Engineer: The binder covers a patch of a thiol-disulfide isomerase from Paenibacillus beijingensis: an exposed tryptophan, the start of a helix, and neighboring loops, with charged residues scattered throughout.

The target is: MIKISDIQTFREKIGTEKPTVVVFKTEWCPDCRFIEPFIPELTELYKERFSFFQIDRDELPDLSEEYQIMGIPSFIVFKSGEEKSRYVNKLKKTRAEIEAFLDEASAICSKEAH

The starting design, a three-helix minibinder, is: DEDDYYDYLRRYFDRDRDLDYYLRRYERARRWYEEYAEQYPDDDGEDREYRRDYLELLELLEEFIREKRREERRR

The predicted pose of the binder on its target:
């Protein structure tokens, strides 16, 4: 998963027509480490529906504050610069829970999948 | 083990930070782990690494808090 390290790149990556998932995380956080074993497979399974990027919350604290990232890992879905859905502030996020979030976000972004 | 999590944490947190930085991260991690451990006091081992990671994080942050408190007393 490609890491975004600056605000300009973030603004560019969320502005695309293809929906973008931004994952706010850190490498030290146990809840973030919990998801790492399955994130590569999720990225591959959803590559046709989303672009995936990660942000180190500690490297870009102003951005994390702007989006009110209260817990990590947090998932926000953007399309054409607009936030469409978010999955934030949960203790442990399981693979099944993240998949359910992504499927719902995909439906929201397509407007046809309901 | 080539990726000792505690050694990684030490390198990551070994930065010029004030006491409040470590206290905030410690309190957040402690609160989350205590809530988790009360709900799942002894699980089937699926979360063994997750629990270990939290305990190592808490121990590391306590060490930095102690170090920063010593630095503040020397001022």
């Amino acid at each position: 998963m490609i890491k975004i390290s600056d605000i300009q790149t973030f603004r560019e990556k969320i502005g695309t027509e293809k929906p973008t998932v931004v994952v706010f995380k850190t490498e030290w956080c146990p809840d973030c480490r919990f998801i790492e074993p399955f994130i590569p497979e999720l990225t591959e399974l959803y590559k046709e529906r989303f672009s995936f990027f990660q942000i180190d919350r500690d490297e870009l604290p102003d951005l994390s504050e702007e989006y009110q990232i209260m817990g990590i890992p947090s998932f926000i879905v953007f399309k054409s610069g607009e936030e469409k859905s978010r999955y934030v502030n949960k203790l442990k996020k399981t693979r099944a829970e993240i998949e359910a979030f992504l499927d719902e976000a995909s439906a929201i972004c397509s407007k046809e999948a309901h | 083990d080539e990726d000792d999590y505690y050694d990684y944490l030490r390198r990551y947190f070994d930065r010029d930070r004030d006491l409040d930085y470590y206290l905030r991260r410690y309190e957040r991690a402690r609160r989350w782990y205590e809530e988790y451990a009360e709900q799942y006091p002894d699980d089937d081992g699926e979360d063994r690494e997750y629990r270990r990671d939290y305990l190592e994080l808490l121990e590391l942050l306590e060490e930095f808090i102690r170090e920063k408190r010593r630095e503040e007393r020397r001022r």

Analyst: All structures and outcomes here are computed, not measured. Each step is compared with the incumbent, the best design so far.

Engineer: The first step combines L9K, E35R, Y50F and L57F. Binder L9 and L57 touch target W28, and E35 has no steady partner. Y50 lies against target P30, D31, F34 and K92, hydrogen-bonding to D31. What happens?

Analyst: A large predicted loss, with no reliable pose. Disturbing the nonpolar contacts around target W28 may contribute, but the mutations cannot be separated.

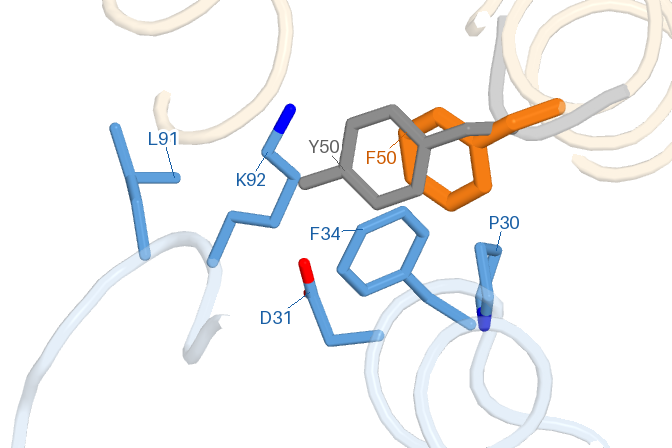
Y50F overlaid on the incumbent's pose near target P30, D31 and F34, with the old side chain gray, the new orange and target residues blue. Throughout, dashed lines are the polar contacts of just the one model drawn; a bond that most other predictions lack is treated as absent in the text.

Engineer: What about W32M with Y50K? Binder W32 rests on target L91, and Y50 on the patch around target P30.

Analyst: The calculation disfavors the pair and finds no convincing placement. Lysine may suit that partly nonpolar patch poorly, though W32M could also contribute.

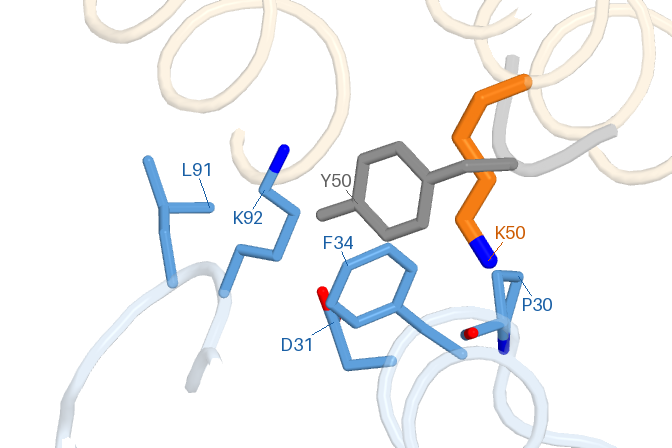
Y50K overlaid on the incumbent's pose beside target P30, D31 and F34.

Engineer: Next come D47E and L57K. Binder D47 forms a salt bridge with target K92, while L57 contacts target W28 and P30.

Analyst: They are strongly disfavored, and the pose is uncertain. D47E preserves its charge, so the likelier culprit is lysine replacing leucine against nonpolar rings.

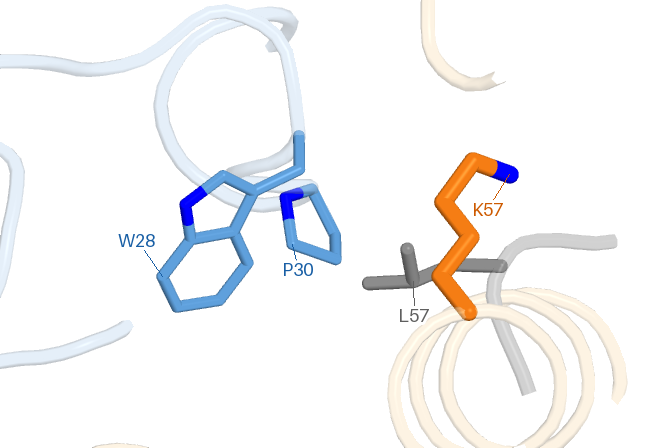
L57K with target W28 and P30.

Engineer: And Y8R, Y21K and Y50P? Binder Y8 touches target E27 and W28, Y21 grazes target D58, and Y50 covers target P30.

Analyst: A predicted loss, without a dependable pose. Proline within the third helix could distort it, but that is only one candidate.

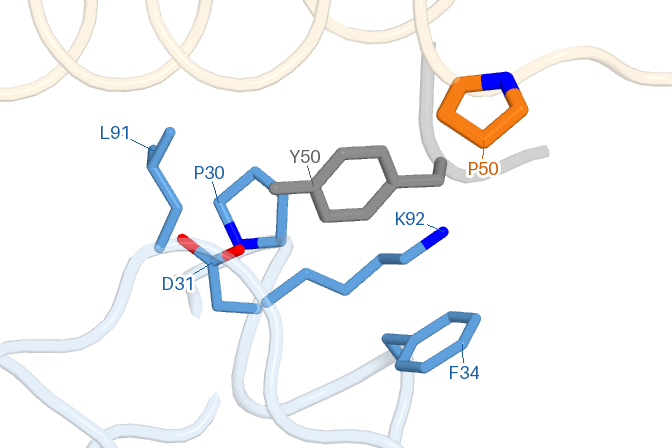
Y50P overlaid on the incumbent's pose near target P30, D31 and F34.

Engineer: Now Y8M, R28Y and Y50M. The tyrosines sit as before. Binder R28 hydrogen-bonds to the backbone of target M70, close to target R57.

Analyst: The calculation favors this set, which becomes the incumbent. Binder Y28 lies against target W28 and I72 and hydrogen-bonds to the I72 backbone. M8 touches target E27, while M50 retains target P30, D31 and F34. Exchanging a repelled positive charge for a well-seated ring plausibly helps, although no mutation is isolated.

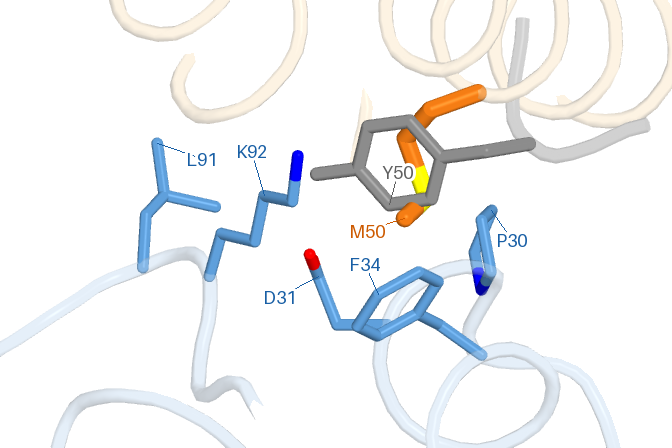
Y50M against target P30, D31 and F34.

Engineer: How does Y21F do alone? The tyrosine only brushes target D58.

Analyst: It is a predicted gain and carries forward. Binder F21 settles against target D58, and binder Y28 adds contact with target G71. Shedding the hydroxyl may let the ring sit closer.

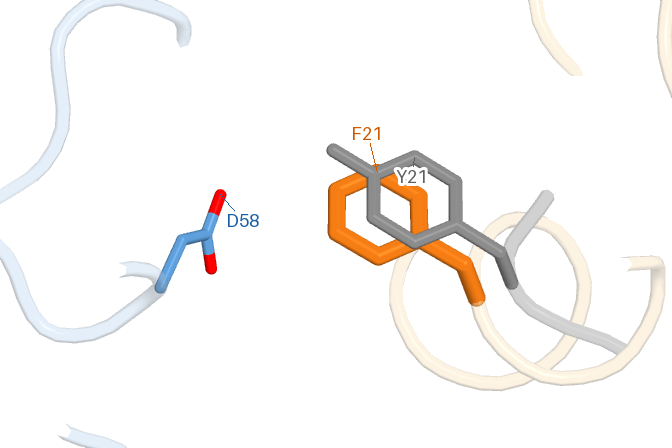
Y21F beside target D58.

Engineer: Then Y6R and W32R. Binder Y6 has no steady contact, and W32 leans on target G71 and L91.

Analyst: The pair is favored and kept. Binder R32 still touches target L91, while R6 stays off the interface. Binder E35 now reaches target L91, and Y36 hydrogen-bonds to target D31. Removing the bulky indole may let the second helix settle differently.

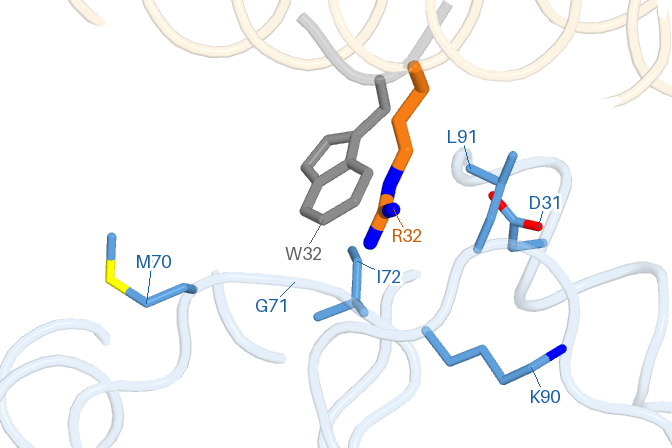
W32R near target D31, G71 and L91.

Engineer: Consider Y5D, Y28L, M50R and Y54L. Binder Y5, Y28 and Y54 hydrogen-bond to the target's W28 backbone, I72 backbone and D31, respectively. M50 covers target P30, D31 and F34.

Analyst: The predicted loss is large, and no trustworthy pose emerges. Stripping out tyrosines that both pack and hydrogen-bond probably costs too much, though individual blame is unclear.

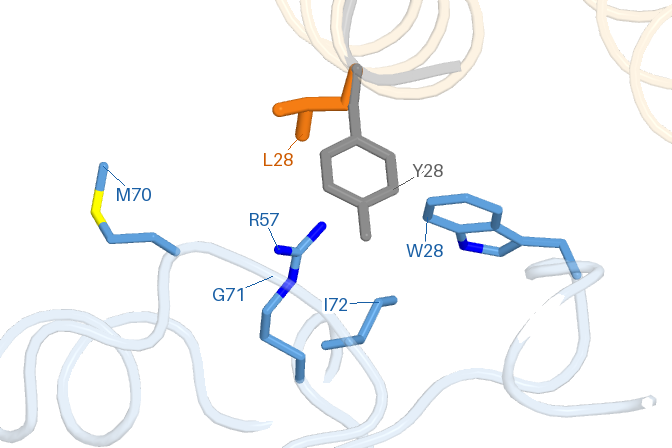
Y28L overlaid on the incumbent's pose near target W28, G71 and I72.

Engineer: What of Y5L, M8F, R25P and Y36F? Binder Y5 bonds to the target's W28 backbone, and M8 touches target E27. R25 touches target W28 and pairs with D58, while Y36 bonds to target D31.

Analyst: The calculation disfavors them. Binder F8 keeps its contact, but L5, P25 and F36 lose those polar links, and F36 only skims target K92. The missing bonds, or proline straining the helix, could explain it.

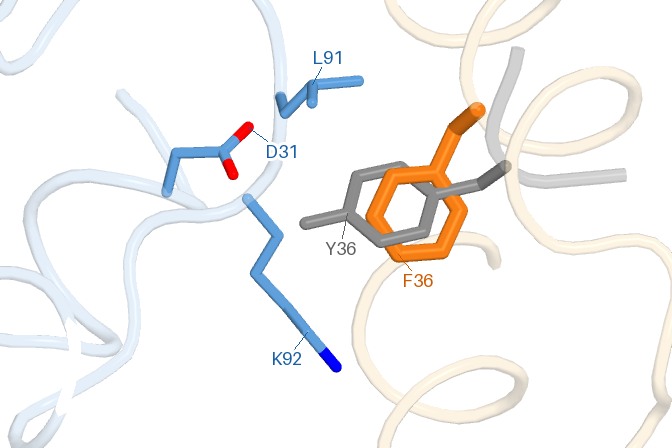
Y36F near target D31, L91 and K92.

Engineer: Take R25A with R66A. Binder R25 has its salt bridge to target D58, while R66 has no steady partner.

Analyst: This gives a predicted loss. Binder A25 still touches target W28 but cannot pair with D58. That points to the salt bridge, although R66A could act indirectly.

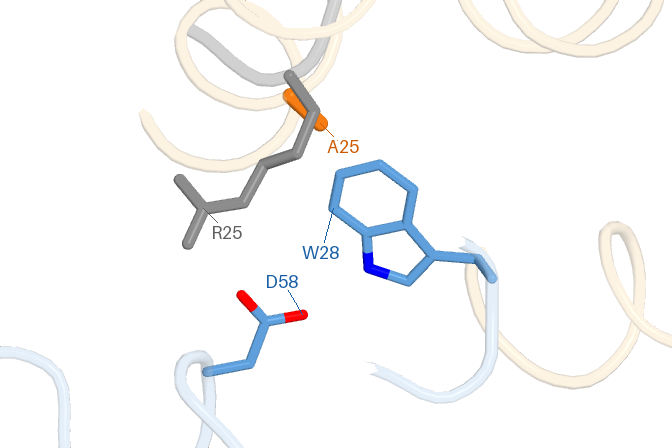
R25A with target W28 and D58.

Engineer: And F13Y, where the binder's phenylalanine rests on target W28?

Analyst: It is disfavored by the calculation. Tyrosine retains that contact, so the contacts offer no explanation. Perhaps the hydroxyl sits in surroundings that cannot satisfy it.

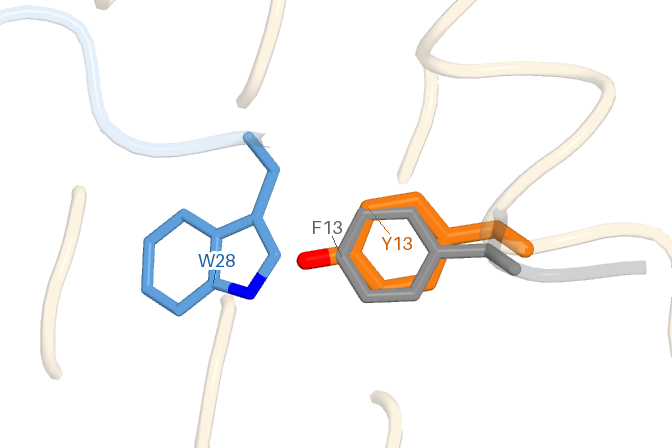
F13Y against target W28.

Engineer: Next are M8K, R25L and Y54H. Binder M8 touches target E27, R25 pairs with target D58, and Y54 lies on target P30 while bonding to D31.

Analyst: A large predicted loss follows. Binder K8 hardly reaches target E27, L25 lacks the salt bridge, and H54 retains only target P30. Binder Y36 also leaves target D31. Losing polar links to both aspartates is a plausible cause, despite a new salt bridge from binder R32 to target D31.

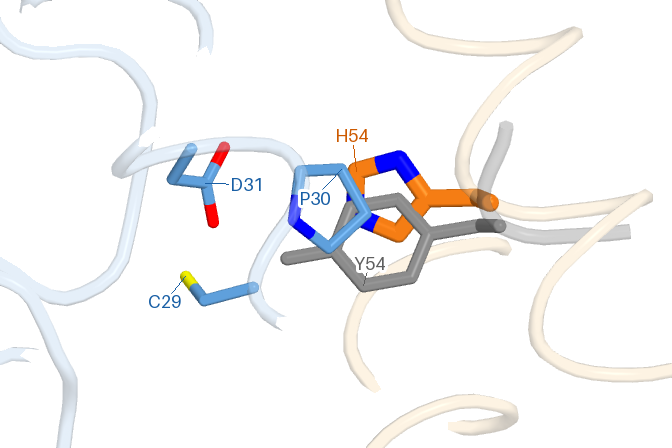
Y54H beside target C29, P30 and D31.

Engineer: How about D7A, D14G, R31E and D53E? Only binder D53 has steady contacts, touching target P30 and pairing with R33.

Analyst: They give a predicted gain and form the new incumbent. Binder E53 preserves those contacts, and A7 and G14 make none. Binder E31 forms a salt bridge with target K90. Binder R32 pairs with target D31 and bonds to the K90 backbone, while several contacts with target L91 disappear. Better charge matching may be responsible, but the credit belongs to the set.

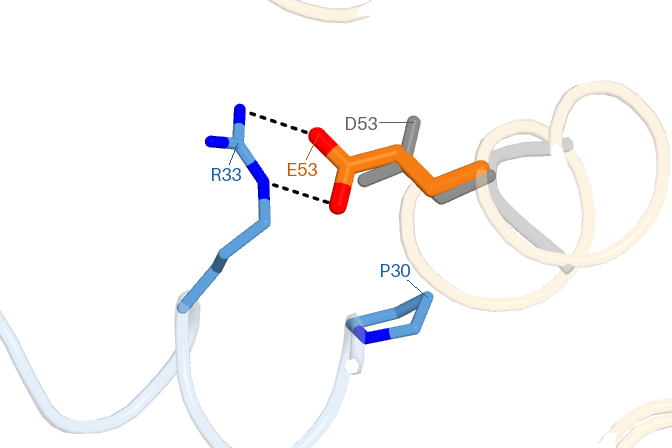
D53E with target P30 and R33.

Engineer: What does F21V do? That binder ring sits against target D58.

Analyst: The calculation strongly disfavors it. Valine makes no steady target contact, presumably because it is too short. It also suits helices less well.

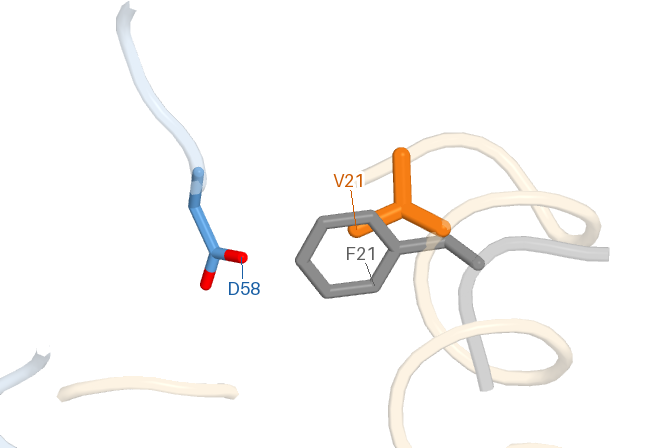
F21V near target D58.

Engineer: Now R25L, E31Y, M50S and L57R. Binder R25 and E31 pair with target D58 and K90, respectively. M50 covers the target's P30 patch, and L57 touches target W28.

Analyst: That is a large predicted loss, with no credible pose. The set removes salt-bridging groups and nonpolar cover together, and either could matter.

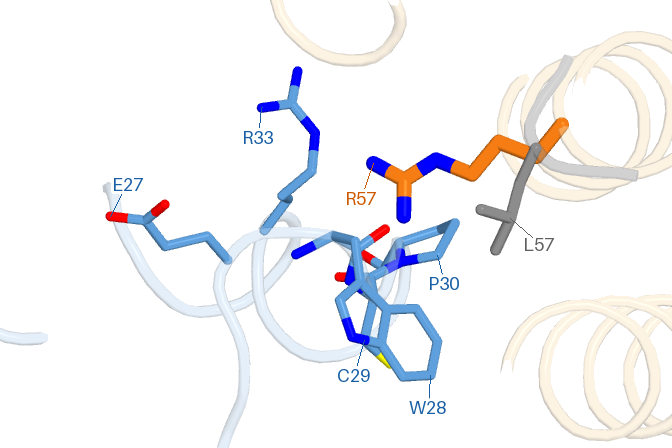
L57R overlaid on the incumbent's pose near target W28, P30 and R33.

Engineer: And F13I, replacing the binder ring that touches target W28?

Analyst: It is heavily disfavored, although isoleucine still touches the tryptophan. Taken with F13Y, this suggests the site wants a flat ring without a polar tip, something the contacts alone do not reveal.

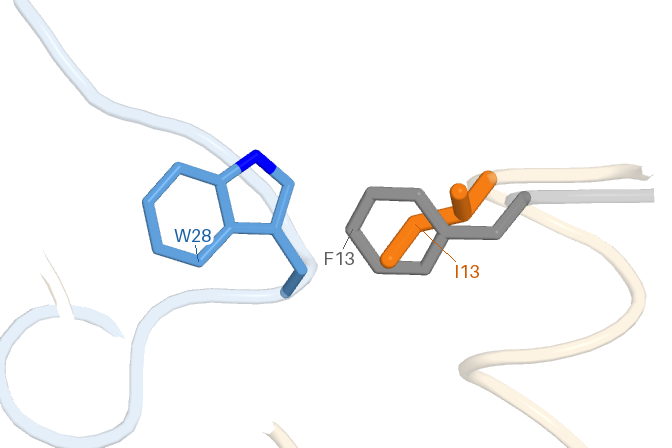
F13I against target W28.

Engineer: Then L9H, Y12P, E31D and E46D. Binder L9 and Y12 touch target W28, with Y12 also bonding to target D58. Binder E31 pairs with target K90, and E46 touches target F34.

Analyst: The calculation shows a large loss. Binder H9 shifts to target R33, P12 loses target D58, and binder D31 scarcely reaches target K90, while D46 keeps its contact. Binder Y5 and M8 lose contacts too, suggesting that proline disturbs the first helix.

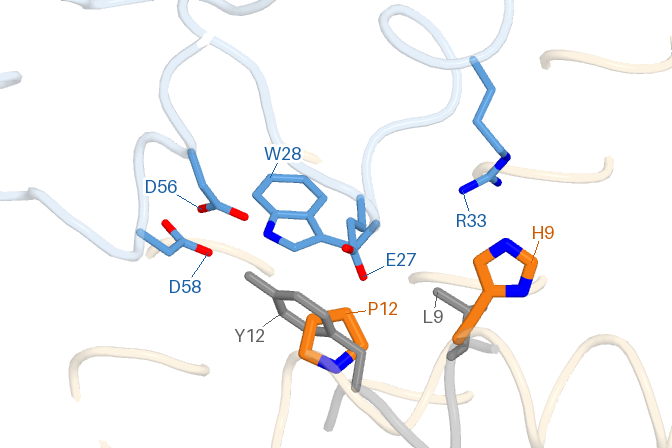
Y12P and L9H near target E27, W28, R33 and D58.

Engineer: Which design comes out best?

Analyst: The one carrying Y6R, D7A, Y8M, D14G, Y21F, R28Y, R31E, W32R, Y50M and D53E. It is strongly favored over the start, with a confidently predicted interface.

Its sequence is: DEDDYRAMLRRYFGRDRDLDFYLRRYEYARERYEEYAEQYPDDDGEDREMRREYLELLELLEEFIREKRREERRR

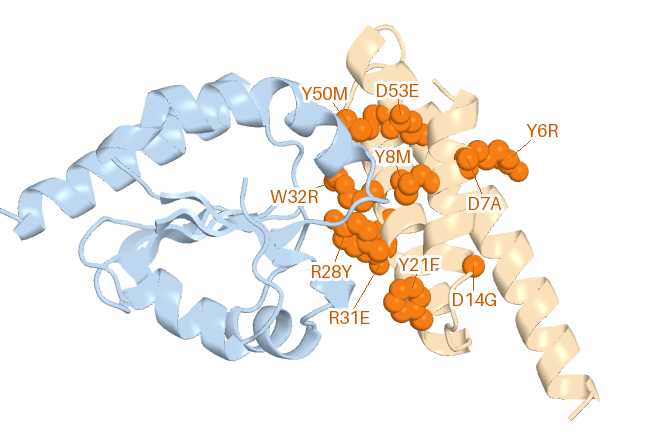
The final complex, with the target pale blue, the binder pale orange and side chains that differ from the start as orange spheres.

Engineer: So what does this target want from a binder?

Analyst: The predictions favor surrounding target W28 with nonpolar and aromatic side chains: binder M8, L9, Y12, F13, Y28 and L57. The clearest evidence is for phenylalanine at binder positions 13 and 21, the latter against target D58. Binder M50 suits the patch at target P30 and F34, though it never changes alone.

Around that core, the favored design uses binder tyrosines 5, 12, 28, 36 and 54 for hydrogen bonds. It also matches charges, pairing binder R25, E31, R32, D47 and E53 with target D58, K90, D31, K92 and R33, respectively.

The calculation disfavors a hydroxyl at binder position 13 and small branched side chains at 13 or 21. On the weaker evidence of combined mutations, it also argues against helical prolines, removing binder R25, and positive charges at binder positions 50 or 57.